# Reshaping an antibody interface against PurS

The target is PurS, a subunit of the purine biosynthesis enzyme phosphoribosylformylglycinamidine synthase. An antibody Fv is modelled against a site formed by a helix, the loop before it and neighbouring strands.

Target sequence: MTAFTATVTVRLKRGVLDPEAETTQRSLERLGFDLNDLRSADVFELDLDADSAEDAAERAEEMAERLLANPTIHDYDIEVTDAE

Starting Fv: VH: QVQLQESGPGLVKPSETLSLTCSVSGASDKKQASIWIRQPAGKGLEWIGRFLSPRVKLYNPSLRSRVTMSVDTSKNQFSLKLTSVTAADTAVYYCAREDNDYSEGDRKNYWGQGTLVTVSS VL: DIQMTQSPATLSASVGDRVSITCRASQSVDDHLAWYQQKPGKAPKLLIYKATGLESGVPSRFSGSGSGSEFTLTISSLQPDDFAIYYCQQLKYMPLTFGQGTKVEIK

Modelled complex:
């Protein structure tokens, strides 16, 4: 077992309404910034022990499917790096 | 028998997007990974990425900002897109597939024949 | 990135010879190592997975050994079909790096 960092990025699916993002964009526009769109994401950095980077990615996928994301309304992506 | 064939344009202009498709014929009822590898002229092999599922895609960090892989299971195809190409992206591109049948203890690895993509004005 | 260093760079041998190619990783990759054969103008072919496992359809004259940071591909009796370039690849850490290759040629 070797330490890896798995980074899980969770976003709303395209086409899912995000009123908080719309409100945030409008606030930035009132402050004088020009934007065409605004989207946000949650990022989870998981430090875990695994046999390989692929094993770490599979474990992170399970955590995302069971808890970190709602697959109905979210997409997520996983990156894996060495913990060093 | 499983066979893989790369297809796509052989010539791409700098700054444009390189797009390749790998067509797979044969059995597909096993857990599988879809893989892209490239080999620049006079150089060794470079791993591009490994698609495990729609949500788990492992990319070479040096290419991650420019690379997208996708799978179309209904057509038995998987694809590679590489944006903002330069002459350094000129290479033979290989698609590969790894089948892993844990119930039988067999694993098999299959490669396409490769396709040369040249990035030039 | 894990550097994979192969030796020798070129190996001249005769049909029937026993030959060995060494692959060293810059840090331990446990048994997450594969060996490939590539002939001119053709795609690489997987020979060995998990350091020692023989891929289906690969002749038994090919064998892999080692673990951790040092690995060996051995061809017990070199055949005319075996003159090619051989690559190792580690699969433990991202990116999944290859060695620079070893060319096996006719003496």
């Amino acid at each position: 077992m070797t330490a890896f960092t798995a980074t899980v990025t969770v976003r709303l699916k395209r086409g899912v309404l995000d009123p908080e993002a719309e409100t945030t964009q409008r606030s930035l526009e009132r402050l004088g910034f020009d934007l065409n769109d605004l989207r946000s994401a949650d990022v989870f950095e998981l430090d875990l022990d695994a046999d390989s980077a692929e094993d770490a990615a599979e474990r992170a996928e399970e955590m995302a499917e069971r808890l970190l994301a709602n697959p109905t309304i979210h997409d997520y992506d996983i990156e894996v790096t060495d913990a060093e | 028998q499983v066979q893989l064939q790369e297809s796509g344009p052989g010539l791409v202009k700098p700054s444009e997007t390189l797009s390749l498709t790998c067509s797979v014929s044969g059995a597909s009822d096993k857990k599988q990974a879809s893989i892209w590898i490239r080999q620049p002229a006079g150089k060794g092999l470079e791993w591009i990425g490994r698609f495990l599922s729609p949500r788990v895609k492992l990319y070479n960090p040096s290419l991650r900002s420019r690379v997208t892989m996708s799978v179309d299971t209904s057509k038995n195809q998987f694809s590679l897109k590489l944006t903002s190409v330069t002459a350094a992206d000129t290479a033979v591109y290989y698609c590969a597939r790894e089948d892993n049948d844990y119930s039988e203890g067999d694993r098999k690895n299959y490669w396409g024949q490769g396709t040369l993509v040249t990035v030039s004005s | 990135d894990i550097q994979m260093t192969q030796s020798p760079a070129t190996l001249s041998a005769s049909v029937g010879d026993r030959v060995s190619i060494t692959c060293r990783a810059s840090q331990s990759v446990d048994d997450h190592l594969a060996w490939y054969q590539q002939k001119p103008g053709k795609a690489p072919k997987l020979l060995i997975y998990k350091a020692t496992g023989l891929e289906s359809g690969v002749p038994s004259r090919f064998s892999g050994s080692g673990s951790g940071s040092e690995f060996t591909l051995t061809i017990s009796s070199l055949q005319p079909d075996d003159f090619a370039i051989y690559y190792c690849q580690q699969l433990k850490y991202m990116p999944l790096t290859f060695g620079q290759g070893t060319k096996v040629e006719i003496k």

The target helix presents acidic Glu54, Glu58 and Glu61 beside the small, nonpolar Ala53 and Ala57. Asp51 and Ser52 lie in the loop, while the strands contribute Thr2, Phe4 and the stretch from Tyr76 to Asp82. Numbering is sequential along each chain; antibody residues are marked heavy or light, and unmarked residues belong to the target.

All structures and binding effects described here are predicted by computation, not measured. Each variant is made from and compared with the template, the best design so far, and its substitutions are carried forward only where stated.

## 1. Heavy R55Y / light K92F

Heavy Arg55, in CDR-H2, forms a salt bridge with Glu65 and rests on Tyr76, close to the like charge of Lys13. Light Lys92, in CDR-L3, lies against Thr2 and Phe4, hydrogen-bonds to Thr2 and shares a backbone hydrogen bond with Ala53.

The variant is expected to be a weaker binder. It cannot be placed reliably on the target, so the loss of polar side-chain contacts is only a possible cause.

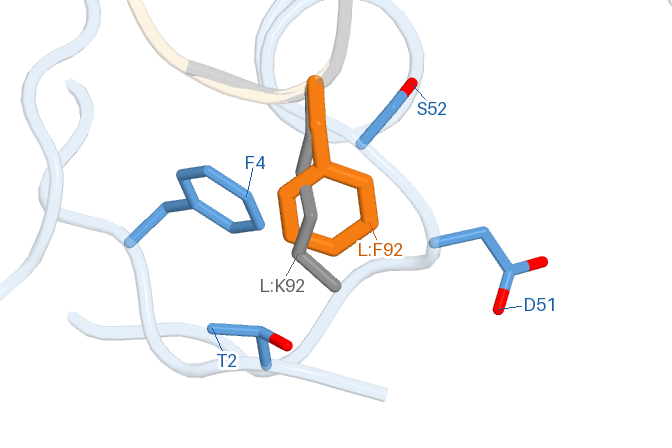
Light K92F near Thr2, Phe4, Asp51 and Ser52, with the old side chain gray, the new one orange and target residues blue. Only one of the repeated predictions is pictured each time, with dashes for its possible hydrogen bonds; some don't hold up in repeat predictions, and the text doesn't count them.

## 2. Heavy R50L / light K92Y

Heavy Arg50, in CDR-H2, pairs its charge with Glu54, and light Lys92 engages Thr2, Phe4 and Ala53. Replacing both is predicted to weaken binding. No dependable structure emerges. Leucine cannot form the salt bridge, but either substitution could be responsible.

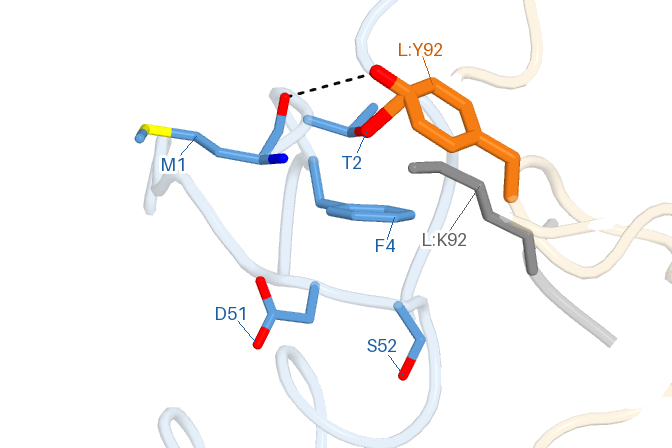
Light K92Y beside target Thr2, Phe4, Asp51 and Ser52.

## 3. Light L91I/K92Y

Light Leu91 only grazes Ser52, whereas light Lys92 sits against Thr2 and Phe4. This pair is expected to hurt, and its binding geometry is uncertain. Three unfavourable variants share an aromatic residue at light 92, suggesting that a large ring fits poorly, although none tests it alone.

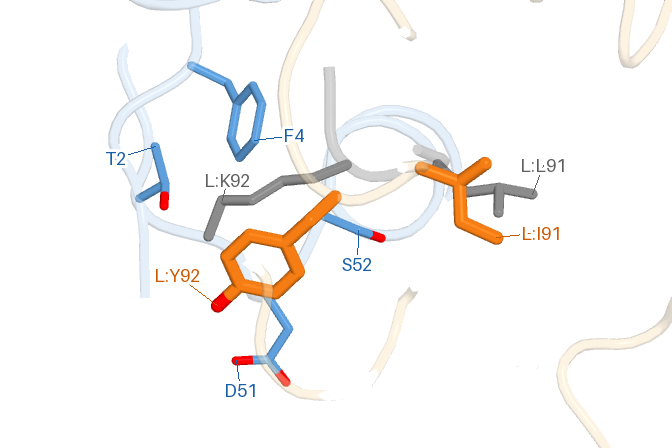
Light L91I/K92Y with target Thr2, Phe4, Asp51 and Ser52.

## 4. Heavy L52Y/S53G

In CDR-H2, heavy Leu52 leans on Glu54 and heavy Ser53 hydrogen-bonds to Glu61. Predicted binding is essentially unchanged.

Heavy Tyr52 keeps the packing and adds a hydrogen bond to Glu54, while heavy Gly53 makes no steady contact. Elsewhere, contacts form with Ile78 and Glu79, but light His32 loses its bond to Asp51 and light Tyr93 leaves Phe4. Gains and losses may cancel.

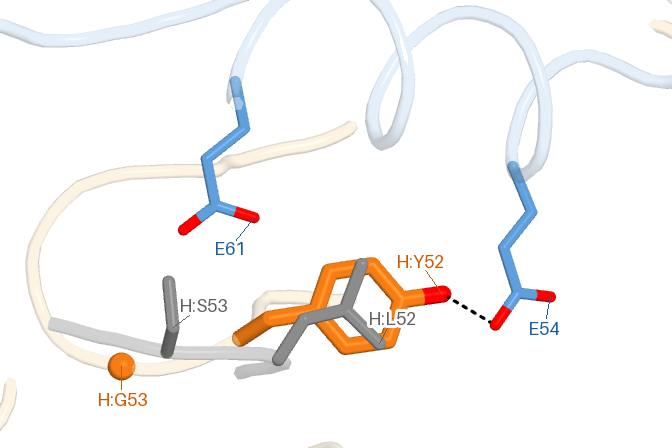
Heavy L52Y/S53G with target Glu54 and Glu61.

## 5. Heavy R55F

Phenylalanine replaces heavy Arg55, which touches Tyr76 near Glu65 and Lys13. The modelled interface is about as good as before. The ring still meets Tyr76, and the backbone gains a hydrogen bond with Ile78. That bond and relief from Lys13 repulsion may offset the lost salt bridge.

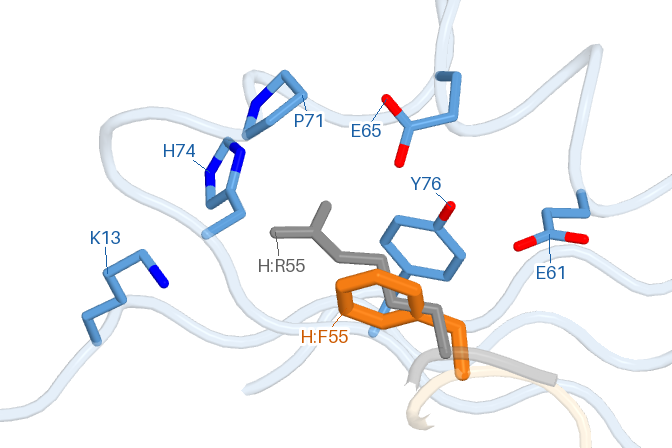
Heavy R55F among target residues including Lys13, Glu65 and Tyr76.

## 6. Heavy V56F / light D30E

Heavy Val56, in CDR-H2, sits against Glu61, while light Asp30, in CDR-L1, brushes Thr2 and Asp51. The combination is predicted to weaken binding and yields no trustworthy arrangement of the complex. Phenylalanine may crowd the helix, though the light-chain substitution could also contribute.

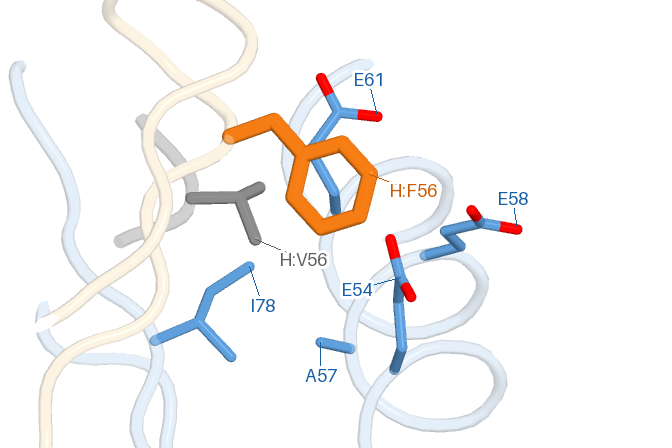
Heavy V56F with target Glu54, Ala57, Glu58, Glu61 and Ile78.

## 7. Heavy S53D/R55K

Heavy Ser53 bonds to Glu61, and heavy Arg55 contacts Glu65 and Tyr76. The substitutions are expected to make little difference.

Heavy Asp53 puts a negative charge near Glu61. Heavy Lys55 preserves the Glu65 and Tyr76 contacts, and both it and heavy Lys57 gain backbone hydrogen bonds with Ile78, perhaps compensating for the repulsion.

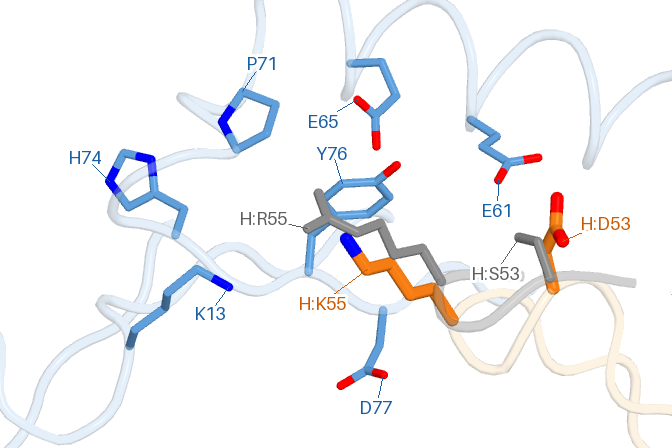
Heavy S53D/R55K near target Lys13, Glu61, Glu65 and Tyr76.

## 8. Light Y93G

Light Tyr93, in CDR-L3, lies across Thr2, Phe4 and Asp82. Removing its side chain leaves predicted binding about the same.

Light Gly93 scarcely reaches Asp82, and light Lys92 stops packing against Thr2. However, heavy Val56 and heavy Lys57 gain contacts with Ile78, as does heavy Tyr59 with Glu79. The ring appears dispensable, possibly because the heavy chain compensates.

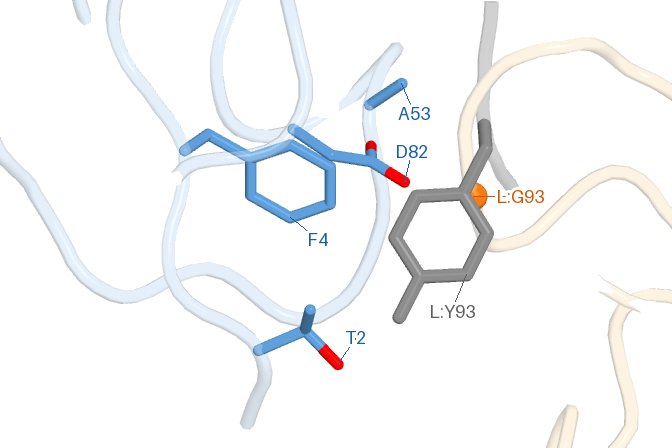
Light Y93G with target Thr2, Phe4, Ala53 and Asp82.

## 9. Light M94I

Light Met94, in CDR-L3, rests on Ala53. With isoleucine there, the modelled interface improves, and this variant becomes the template.

Light Ile94 touches both Ala53 and Val80, and heavy Val56 now reaches Ile78. A beta-branched side chain is less flexible than methionine and probably fits this nonpolar patch between helix and strand more snugly.

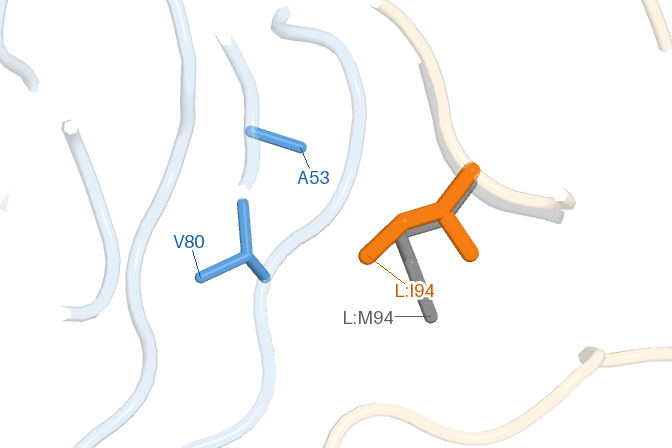
Light M94I with target Ala53 and Val80.

## 10. Light K92H/I94L

In the new template, light Lys92 bonds to Thr2 and the Ala53 backbone, and light Ile94 spans Ala53 and Val80. The modelled interface deteriorates with this pair.

Both replacements retain those contacts. Light His92 also bonds to the Asp51 backbone, while light His32 loses its bond there. The contacts do not clearly explain the decline, though side-chain shape may matter.

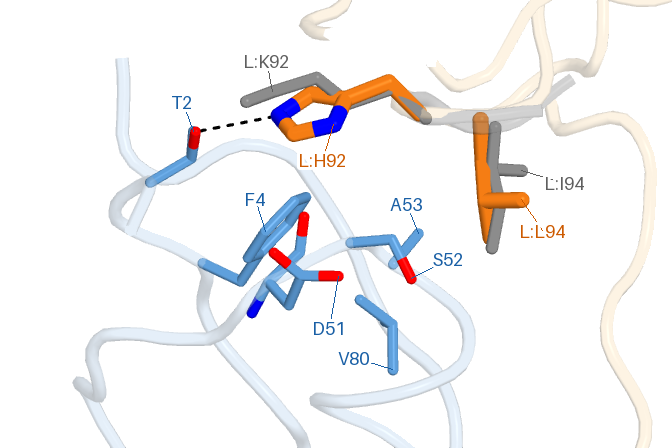
Light K92H/I94L near target Thr2, Asp51, Ala53 and Val80.

## 11. Light Y93P/I94E

Light Tyr93 covers Thr2, Phe4 and Asp82, next to light Ile94 on Ala53 and Val80. The variant is expected to be a much weaker binder, and its position on the target is unresolved. Glutamate would bring charge onto a nonpolar patch near Asp82, and proline could distort the loop; either might account for the loss.

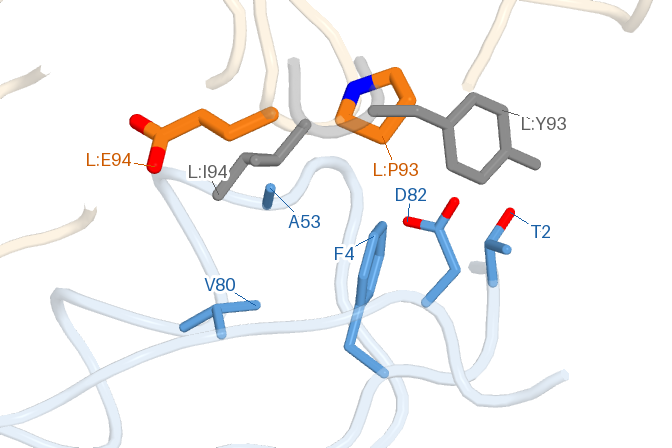
Light Y93P/I94E laid onto the template's pose, with target Thr2, Phe4, Ala53, Val80 and Asp82.

## 12. Heavy S53N

Heavy Ser53 hydrogen-bonds to Glu61. Asparagine in its place is expected neither to help nor to hurt. It keeps that bond, which probably makes the exchange conservative. Contacts appear elsewhere with Ala57, Ile78 and Asp82, without a clear predicted benefit.

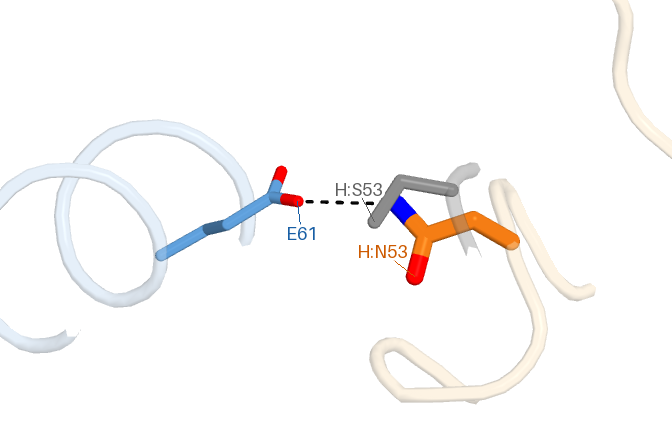
Heavy S53N beside target Glu61.

## 13. Heavy S53D/R55W

Heavy Ser53 bonds to Glu61, and in this template heavy Arg55 lies on Tyr76 near Lys13. The pair is expected to hurt, and no reliable complex is obtained.

The same aspartate is tolerated in variant 7, so suspicion falls on tryptophan, which is bulkier than the phenylalanine accepted in variant 5. The differing templates and partner substitutions leave this tentative.

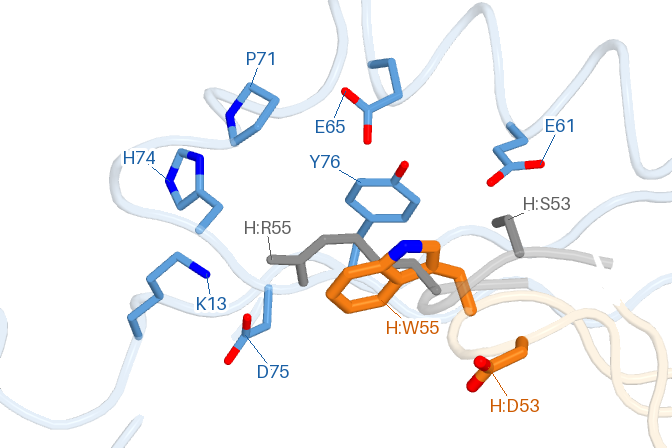
Heavy S53D/R55W near target Lys13, Glu61, Glu65 and Tyr76.

## 14. Heavy K31R/L58M

Heavy Lys31, in CDR-H1, hardly reaches Glu58, and heavy Leu58, in CDR-H2, only skims Glu54, Ala57 and Val80. Together the substitutions are predicted to strengthen binding, and both enter the template.

Heavy Arg31 forms a salt bridge with Glu61, and heavy Met58 settles on Ala53. Heavy Leu52 and heavy Val56 gain helix contacts, while the light chain gives up some packing on Thr2 and Phe4. Closer engagement of the helix is the likely benefit, but the two contributions cannot be separated.

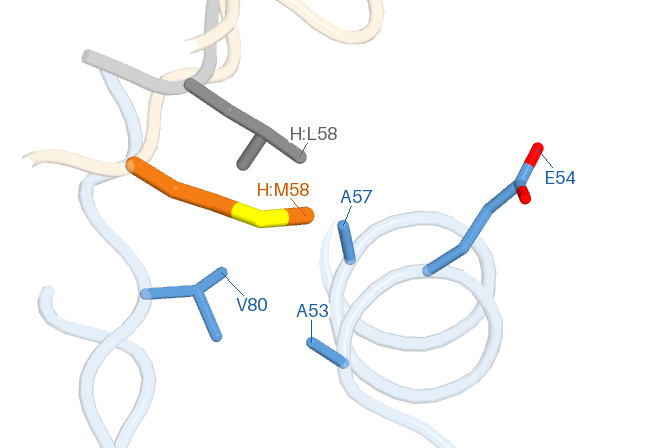
Heavy L58M with target Ala53, Glu54, Ala57 and Val80.

## 15. Heavy Q32I/L52S

Heavy Gln32, in CDR-H1, has no steady target contact, whereas heavy Leu52 lies against Glu54, Ala57 and Glu58. The modelled interface improves greatly, and the variant becomes the template.

Heavy Ser52 hydrogen-bonds to Glu54, and heavy Lys57 gains packing against Glu79. A small hydroxyl side chain may suit this acidic surface better than leucine. Size could matter, since tyrosine also bonds to Glu54 in variant 4 without a net gain. Heavy Ile32 makes no lasting contact but might help indirectly by shaping its loop.

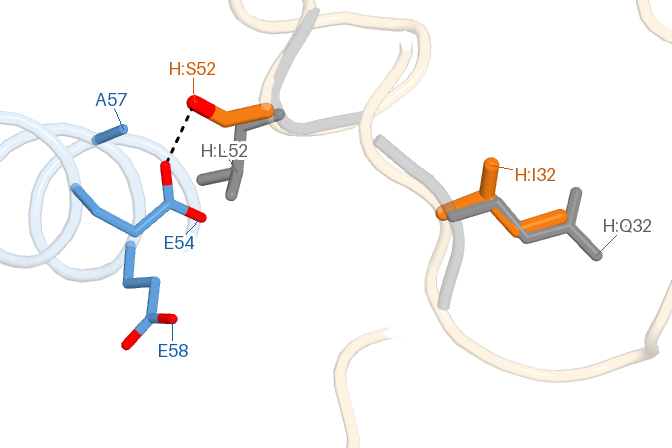
Heavy Q32I/L52S with target Glu54, Ala57 and Glu58.

## 16. Heavy R107F / light D31Y

Neither heavy Arg107, in CDR-H3, nor light Asp31, in CDR-L1, touches the target consistently. The variant is expected to bind about as well as the template. Heavy Phe107 remains unengaged, while light Tyr31 hydrogen-bonds to Asp51. Such a bond may do little more than replace one with water.

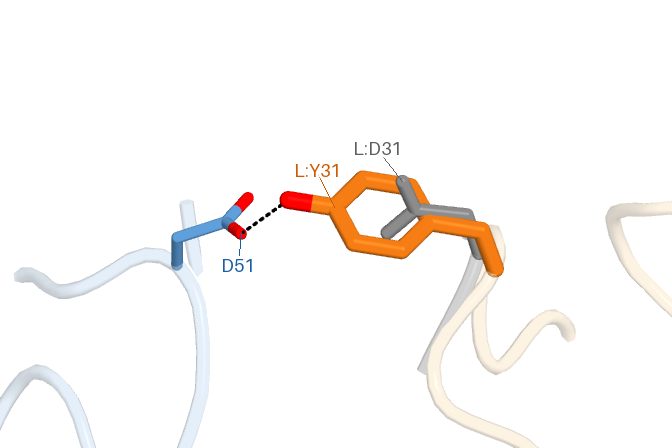
Light D31Y beside target Asp51.

## 17. Heavy V56S

Heavy Val56 now nestles among Ala57, Glu61 and Ile78. Serine is predicted to weaken binding sharply.

Heavy Ser56 still touches Ile78 and hydrogen-bonds to Glu61, but no longer packs against the helix. Heavy Ser53 loses its Glu61 bond and heavy Lys57 leaves Glu79, although heavy Met58 gains contact with Glu54. A new hydrogen bond apparently cannot replace valine's nonpolar fit.

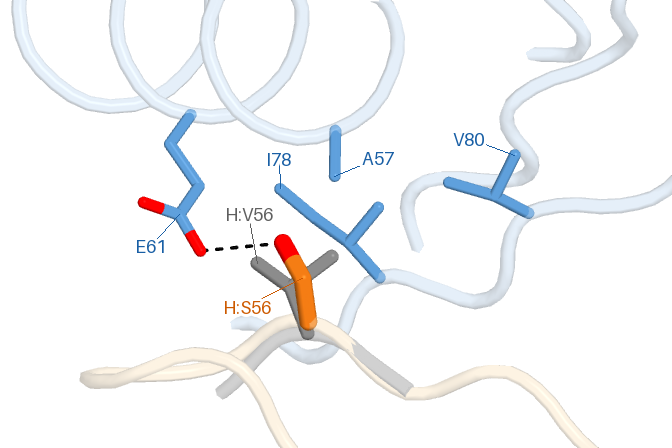
Heavy V56S with target Ala57, Glu61, Ile78 and Val80.

## What PurS wants from a binder

The best design is variant 15, which carries heavy K31R/Q32I/L52S/L58M and light M94I. It is expected to be a far stronger binder than the starting Fv, and its interface is modelled with confidence.

Final Fv: VH: QVQLQESGPGLVKPSETLSLTCSVSGASDKRIASIWIRQPAGKGLEWIGRFSSPRVKMYNPSLRSRVTMSVDTSKNQFSLKLTSVTAADTAVYYCAREDNDYSEGDRKNYWGQGTLVTVSS VL: DIQMTQSPATLSASVGDRVSITCRASQSVDDHLAWYQQKPGKAPKLLIYKATGLESGVPSRFSGSGSGSEFTLTISSLQPDDFAIYYCQQLKYIPLTFGQGTKVEIK

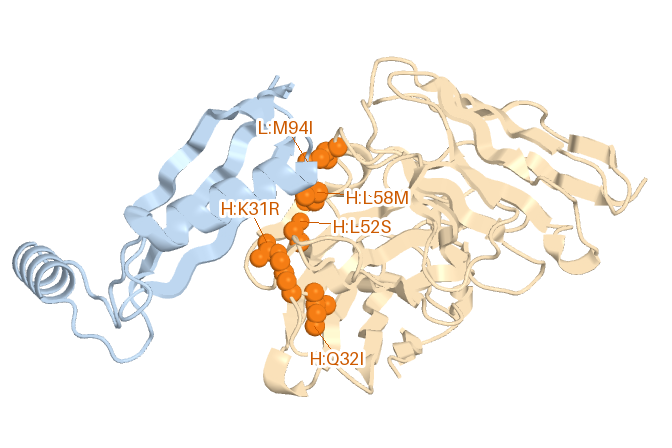
The final complex, with the target pale blue, the antibody pale orange and side chains that differ from the start as orange spheres.

The predictions favour compact, branched, nonpolar side chains between the target's helix and strand: valine at heavy 56 against Ala57 and Ile78, and isoleucine at light 94 against Ala53 and Val80. Single substitutions support both. Heavy Met58 adds packing on Ala53.

On the acidic helix they favour positive charges and small hydrogen-bond donors, with heavy Arg50 and heavy Ser52 at Glu54, and heavy Arg31 and heavy Ser53 at Glu61. The heavy-chain gains come from pairs, so individual credit remains uncertain. Along the strand, heavy Arg55 and heavy Lys57 supply backbone hydrogen bonds, and framework heavy Arg64 pairs with Glu79. Light Lys92 holds Thr2 and the Ala53 backbone.

Heavy 53, heavy 55 and light 93 tolerate some variation. The predictions argue most directly against serine at heavy 56. On evidence from pairs alone, they also discourage rings at light 92 or heavy 56, tyrosine or tryptophan at heavy 55, loss of heavy Arg50, and proline at light 93 combined with glutamate at light 94.